The target was an addiction module antidote protein of the HigA family from Alphaproteobacteria, possibly a single domain of it. The binding site was a largely hydrophobic surface formed by helices and the loops beside them, and the binder was a nanobody.

Target sequence: MEAHGLSVTDAASHLGVTRQALTNLLTGKAGLSAEMAIRFEKVFGTRAQTLLKMQLSFELAQARANEDGIKVNPLAA

Starting nanobody: QLQLVESGGGLVQAGGSMRLSCAASRNIMFLTMGWHRQAPGKQRELVAKIFLDRTDYADSVKGRFTISRDNTKNTVYLQMNSLKVEDTAVYYCAASEMLGQFRYWGQGTQVTVSS

Computed backbone of the complex, before any changes:
Amino acid sequence: MEAHGLSVTDAASHLGVTRQALTNLLTGKAGLSAEMAIRFEKVFGTRAQTLLKMQLSFELAQARANEDGIKVNPLAA
Amino acid sequence: QLQLVESGGGLVQAGGSMRLSCAASRNIMFLTMGWHRQAPGKQRELVAKIFLDRTDYADSVKGRFTISRDNTKNTVYLQMNSLKVEDTAVYYCAASEMLGQFRYWGQGTQVTVSS
């Protein structure tokens, strides 16, 4: 028998969080916390470190897209 | 709310290769992304899906097709190698929240494999 789908409500229950908390993560209103990454690892098997690296890569790519707007005062030589 | 736009389809000779792309309108990191296909007169079938670091394939395409994604571009790919005439179909990109039922669908892209 093929694995059945898992609704957002069912996934939230397995993760031990509210449906709204999970929805906020899925829609990008919240980032992946270390605690949530561990919850995902326990439920889905993907290592928490891998999940946090995926989020870091995405966040860095987003920030670099607007890199010219990030103003700093470089340390002079 | 989520728009999916497939590209990359067309005509290819048997034995050839083709890569399909699916651009999503928002972050796909926590979605299950999938490719389905429907040949004329047949039911739509799942070809491949990806969730986090896990992939699954239909038996008919294992070893020939590869699903992948680039979360930084919100894009999913289907690399199709060693194409056969029976791979001819409209290919649809689909998405679901977590491991739920696929609820979001693209309009499809035609793949035609000629002998």

Residues are numbered sequentially along each chain, not by an antibody convention. At the start, binder Met29 and Phe30 in CDR1 lay against a patch that included target Leu25, Leu26, Phe40 and Met54. Binder Phe51 and Leu52 in CDR2, with Met98 and Leu99 in CDR3, gathered around target Phe44.

All structures here were modeled, so every effect on binding is a prediction rather than a measurement. Each mutant was made from and compared with the reference, the best design up to that point.

## Phe51 to Val

Binder Phe51 in CDR2, which rested against target Phe44, was changed to Val. The mutant ranked far worse than the starting design and was set aside. It could not be placed reliably on the target, so its contacts were unknown. A plausible reason was that the short valine could not replace the contact between two aromatic rings.

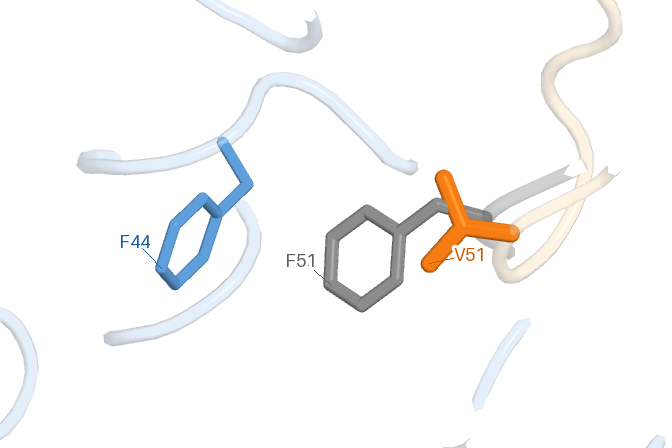
Binder Phe51 to Val beside target Phe44, with the old side chain in gray, the new one in orange and the target in blue. Dashes in these pictures mark polar contacts in a single prediction; the text follows the consensus of the predictions, so the two can differ.

## Met98 to Ile and Leu99 to Ile

Two CDR3 residues became Ile together. Binder Met98 had touched target Ala11, Leu26, Phe40 and Phe44, while binder Leu99 had touched target Leu6 and Phe44 and shared a backbone hydrogen bond with Leu6. The pair was predicted to be tolerated, without gain, and the reference stood.

Ile98 kept the methionine's partners. Ile99 kept the backbone bond and the Phe44 contact but no longer packed against Leu6, and binder Gly100 lost its own backbone bond to that target residue. This surface apparently accepted aliphatic side chains of more than one shape.

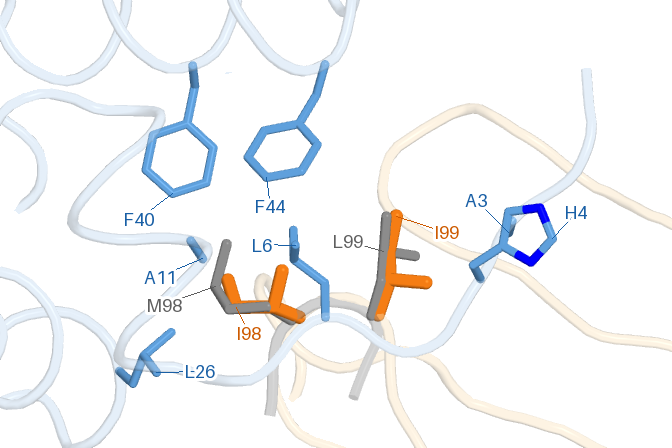
Binder Met98 to Ile and Leu99 to Ile, with target Leu6, Ala11, Leu26, Phe40 and Phe44.

## Leu31 to Asp

Binder Leu31 in CDR1, which had no lasting contact with the target, became Asp. The change was expected to enhance affinity, and the mutant became the reference. Asp31 made no lasting contact either, so the interface contacts did not explain the gain.

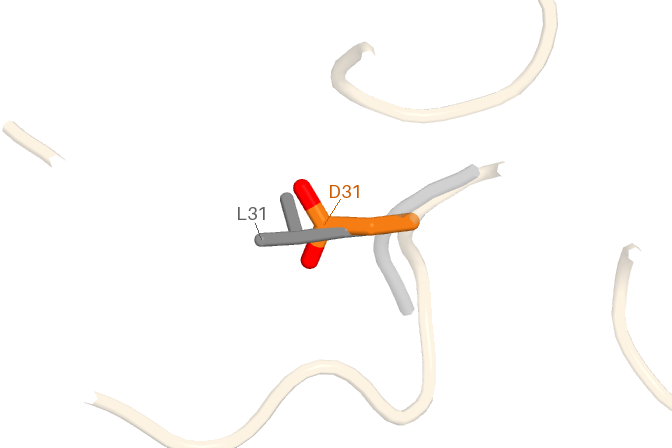
Binder Leu31 to Asp, with no target residue near enough to draw.

## Arg54 to Phe

In CDR2, Phe replaced binder Arg54, which only grazed target Phe44. This mutant was predicted to bind more weakly and was dropped. The new ring lay against target Phe44 and Gly45, so added contact did not bring a better result. The position may have favored a flexible, polar side chain.

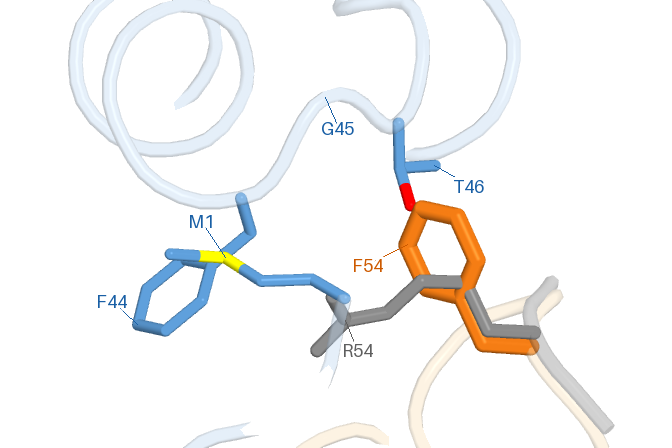
Binder Arg54 to Phe, with target Met1, Phe44, Gly45 and Thr46.

## Asn27 to Trp

Binder Asn27 in CDR1, which touched target Phe58, was changed to Trp. The mutant ranked better and became the reference, now carrying Trp27 and Asp31.

Trp27 kept the Phe58 contact, reached target Leu25 and Gly28, and hydrogen-bonded to the backbone of target Leu25 and Leu26. Neighboring binder Arg26 also gained a bond to the backbone of target Leu26. Tryptophan probably suited this spot because its indole combines a broad nonpolar face with a hydrogen-bond donor.

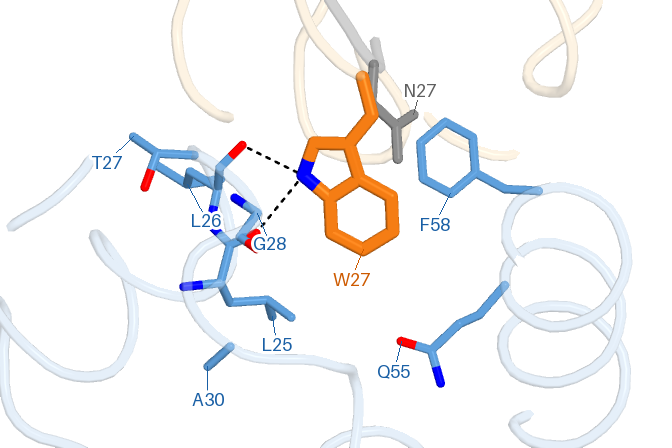
Binder Asn27 to Trp, with target Leu25, Leu26, Gly28 and Phe58.

## Phe51 to Val alongside Trp27 and Asp31

Binder Phe51, still against target Phe44, was changed to Val in the updated reference. The change was predicted to be severely damaging, and Phe51 stayed. Val51 touched target Met1 instead of Phe44. Binder Trp27 gained target Gln55 and binder Leu52 gained target Met54, but Trp27 lost its hold on target Leu25, and binder Arg26 lost its hydrogen bond. A large penalty in both backgrounds suggested that the aromatic pair helped seat the whole nanobody.

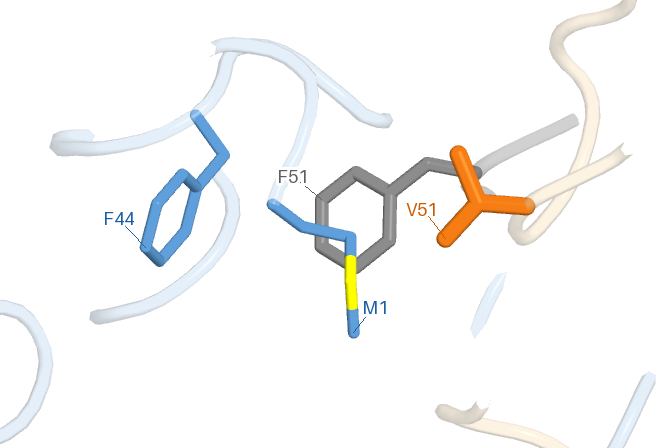
Binder Phe51 to Val, with target Met1 and Phe44.

## Phe102 to Tyr

Binder Phe102 in CDR3, which did not consistently touch the target, became Tyr. The ranking was essentially unchanged, and the reference was kept. Tyr102 also found no regular partner, which probably left its added hydroxyl with little to contribute.

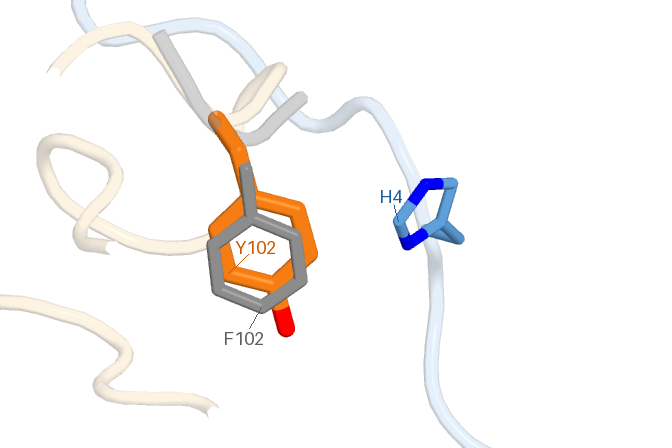
Binder Phe102 to Tyr, with target His4.

## Met29 to Leu and Thr55 to Ile

Binder Met29 in CDR1, which lay against target Leu51, Met54 and Gln55, became Leu. Binder Thr55 in CDR2, with no stable target contact, became Ile. The mutant ranked about level with the reference and was not adopted. Leu29 retained only target Met54, and Ile55 gained no partner. Either the lost contacts mattered little or the two changes offset each other.

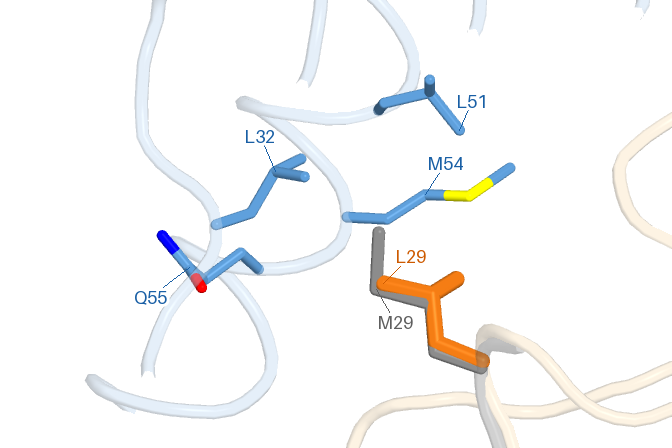
Binder Met29 to Leu, with target Leu32, Leu51, Met54 and Gln55.

## Met29 to Leu

Binder Met29, touching the same target residues, was next changed to Leu alone. Predicted binding was again about the same, and Met29 remained. Leu29 once more touched only target Met54. This argued against offsetting effects in the double mutant and suggested that methionine's reach to target Leu51 and Gln55 was dispensable.

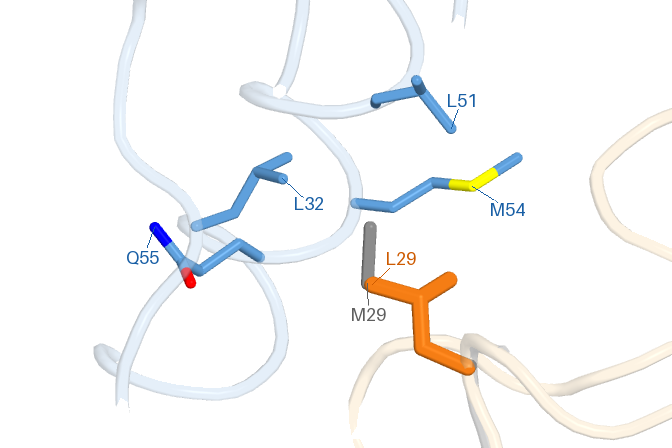
Binder Met29 to Leu, beside target Leu32, Leu51, Met54 and Gln55.

## Arg54 to Pro

Binder Arg54, which in this reference hydrogen-bonded to the backbone of target Phe44, became Pro. The change was expected to reduce affinity and was discarded. Pro54 merely brushed target Thr46, and adjacent binder Asp53 lost both its hydrogen bond and its packing with that threonine. Proline cannot donate a hydrogen bond and restricts the backbone, so it may have disturbed the loop as well as removing the arginine's bond.

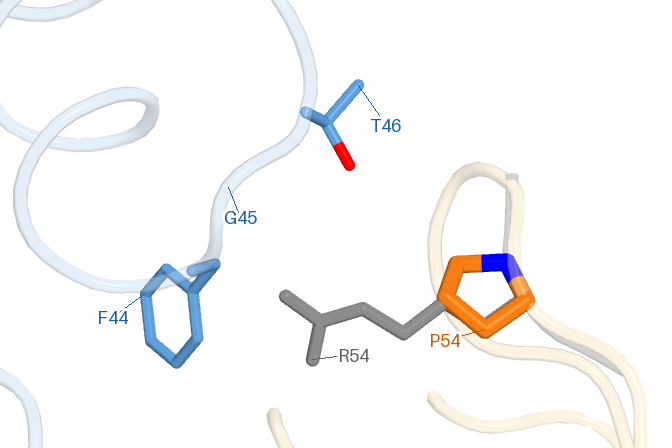
Binder Arg54 to Pro, with target Phe44, Gly45 and Thr46.

## Phe30 to Ile

Ile replaced binder Phe30, a CDR1 residue set among target Leu25, Leu26, Leu32 and Phe40. The change was predicted to be tolerated but offered no advantage, so the reference stood.

Ile30 kept all of those partners except Leu32. Binder Asn71 in the framework gained a backbone bond with target Phe58, while binder Trp27 lost its hydrogen bonds and binder Thr72 lost target Ser57. Gains and losses may have balanced, and the patch did not seem to require an aromatic ring.

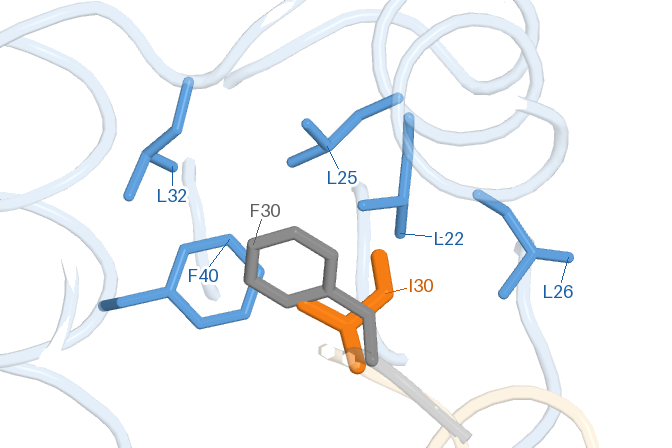
Binder Phe30 to Ile, with target Leu22, Leu25, Leu26, Leu32 and Phe40.

## Trp27 to Tyr and Phe30 to Met

Binder Trp27 became Tyr and binder Phe30 became Met. The tryptophan had touched target Leu25, Gly28 and Phe58 and bonded to the target backbone, while the phenylalanine occupied its leucine-rich patch. The mutant was predicted to bind much more weakly and was rejected.

Met30 kept all of Phe30's partners, but Tyr27 held only target Phe58, and binder Leu52 lost target Phe44. The contacts pointed toward position 27, although neither change was tested alone.

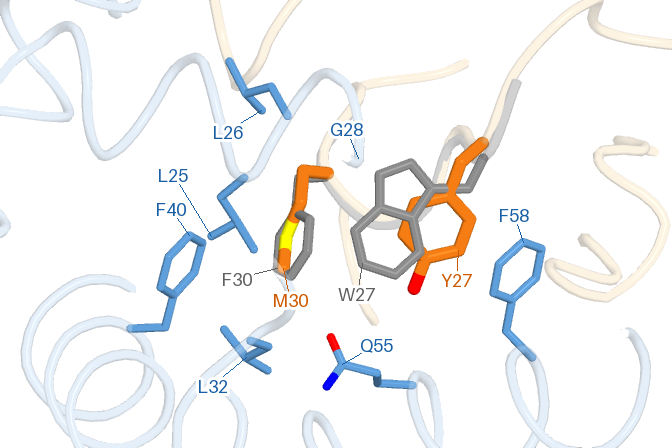
Binder Trp27 to Tyr and Phe30 to Met, with target Leu25, Leu26, Gly28, Leu32, Phe40 and Phe58.

## Arg103 to Phe

Binder Arg103 in CDR3, which had no persistent target contact, was changed to Phe. The mutant ranked much like the reference and was not carried forward. Phe103 did not engage the target either, probably explaining why trading a charge for a ring mattered so little.

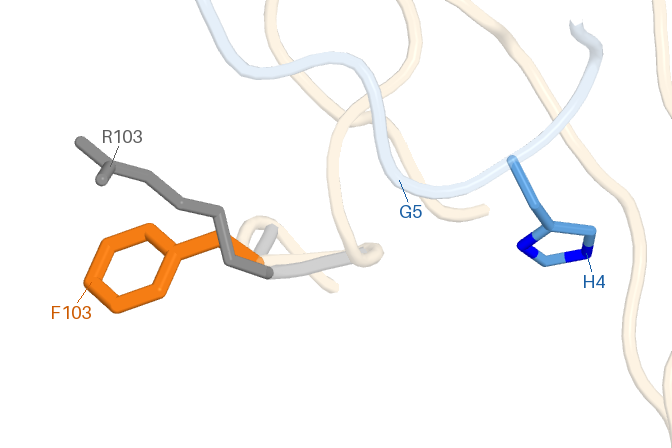
Binder Arg103 to Phe, with target His4 and Gly5.

## Trp27 to Leu

Binder Trp27, which spanned target Leu25, Gly28 and Phe58 and bonded to the target backbone, became Leu. Weaker binding was predicted, and Trp27 was retained. Leu27 touched only Phe58, and binder Arg26 lost its bond to target Leu26. Asn, Tyr and Leu had each reached Phe58 alone, suggesting that the indole's size and donor geometry were needed to bridge to the target backbone.

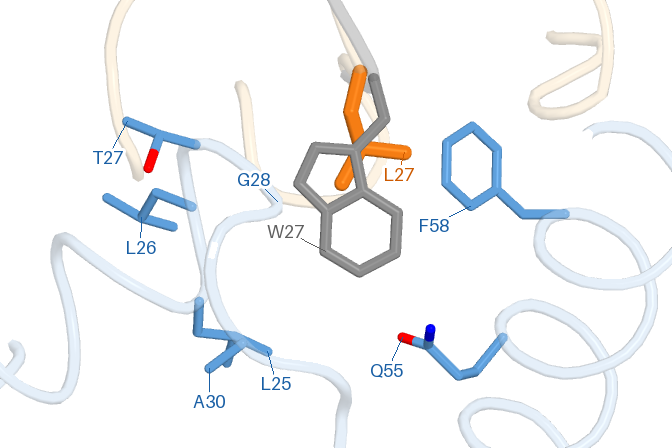
Binder Trp27 to Leu, with target Leu25, Leu26, Gly28 and Phe58.

## Phe30 to Ile and Gly100 to Asp

Binder Phe30, against target Leu25, Leu26, Leu32 and Phe40, became Ile. Binder Gly100 in CDR3, by now only skimming target Ser7, became Asp. The combination was predicted to be advantageous, and this mutant became the reference.

Ile30 again gave up Leu32. Asp100 packed against target Ser7 and formed a backbone hydrogen bond with target Leu6, as Gly100 had at the start. Binder Arg26, Trp27 and Leu46 gained packing with target Leu26, Gln55 and Met1, respectively, while binder Met98 lost target Leu26. Because Ile30 alone had been neutral in the same reference, the gain probably depended on Asp100, by itself or together with Ile30. Replacing a flexible glycine may have steadied the backbone pairing.

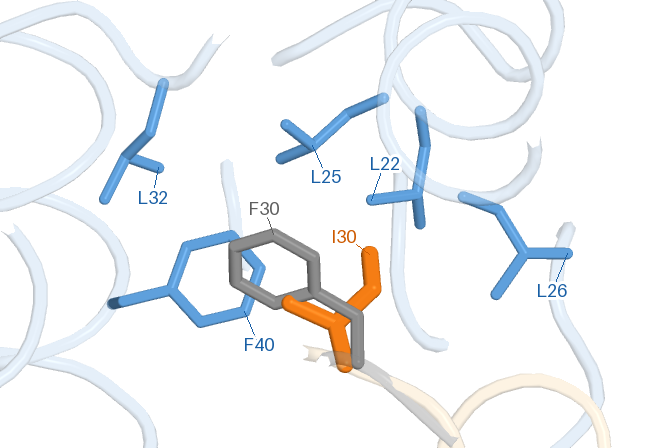
Binder Phe30 to Ile, among target Leu22, Leu25, Leu26, Leu32 and Phe40.

## Thr55 to Ile

Binder Thr55 in CDR2, still without a regular target partner, was changed to Ile alone. The predicted effect was neutral, and Thr55 stayed. Ile55 made no lasting contact, and binder Trp27 lost its contact with target Gln55, apparently at little cost.

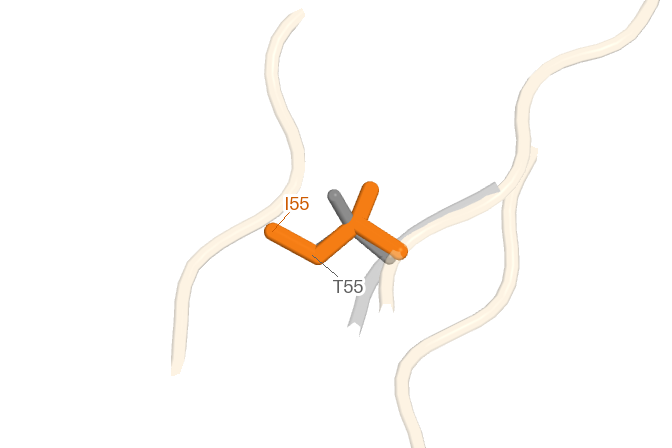
Binder Thr55 to Ile, with no target residue close enough to show.

## Arg54 to Lys and Phe102 to Tyr

Binder Arg54, bonded to the backbone of target Phe44, became Lys, and binder Phe102, with no stable contact, became Tyr. The mutant ranked about the same, leaving the reference in place. Lys54 preserved the hydrogen bond, and Tyr102 touched target His4. Set beside the Phe and Pro mutants, this suggested that position 54 favored a long, positively charged donor, though Lys was not tested alone.

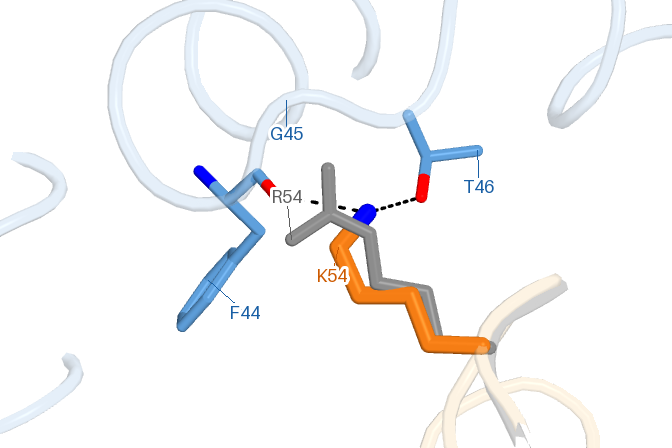
Binder Arg54 to Lys, with target Phe44, Gly45 and Thr46.

## Asp56 to Ser

Binder Asp56 in CDR2, which lay against target Met1, became Ser. Little change in affinity was expected, and the reference was kept. Ser56 lost the Met1 contact, and binder Asp100 no longer packed against target Ser7, so neither contact seemed essential.

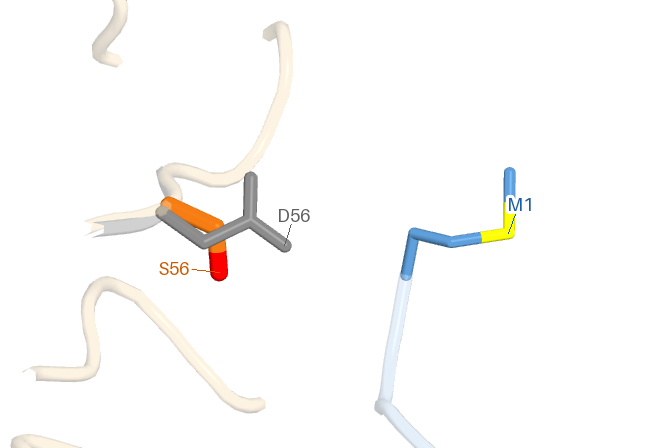
Binder Asp56 to Ser, with target Met1.

## The resulting design

The best design carried Asn27 to Trp, Phe30 to Ile, Leu31 to Asp and Gly100 to Asp. It ranked far better than the starting nanobody, and its interface was modeled with confidence.

Final nanobody: QLQLVESGGGLVQAGGSMRLSCAASRWIMIDTMGWHRQAPGKQRELVAKIFLDRTDYADSVKGRFTISRDNTKNTVYLQMNSLKVEDTAVYYCAASEMLDQFRYWGQGTQVTVSS

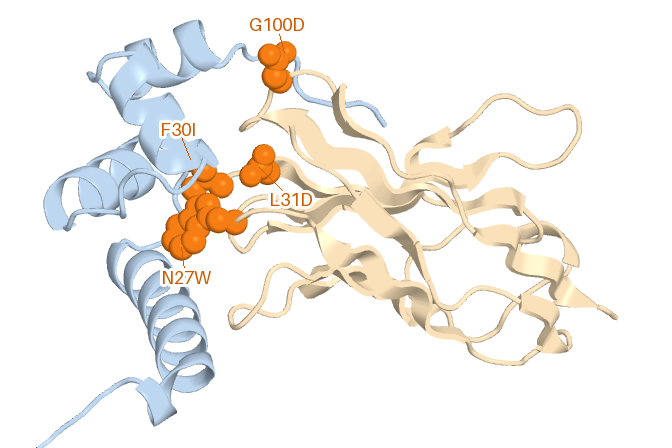
The whole final complex, with the target in pale blue, the binder in pale orange and the side chains that differ from the start as orange spheres.

The predictions favored a binder with two aromatic anchors: Phe51 against target Phe44, and Trp27 bridging target Phe58 and the backbone around target Leu25. Binder positions 29, 30, 98 and 99 covered the hydrophobic surface and accepted the alternative nonpolar side chains in Leu29, Ile30, Ile98 and Ile99. Binder Leu52 and Asp53, which both met target Thr46, were never varied.

Around this core, the predictions favored hydrogen bonds to the target backbone, with Arg or probably Lys at binder position 54 reaching target Phe44, and the backbone of binder positions 99 and 100 pairing with target Leu6. Asp was favored at binder position 100, in company with Ile30, and at position 31 for reasons the contacts did not reveal. The changes tried at binder positions 55, 56, 102 and 103 made little difference. The predictions argued against shrinking Phe51 to Val, giving up Trp27 for a smaller side chain, or placing Phe or Pro at position 54.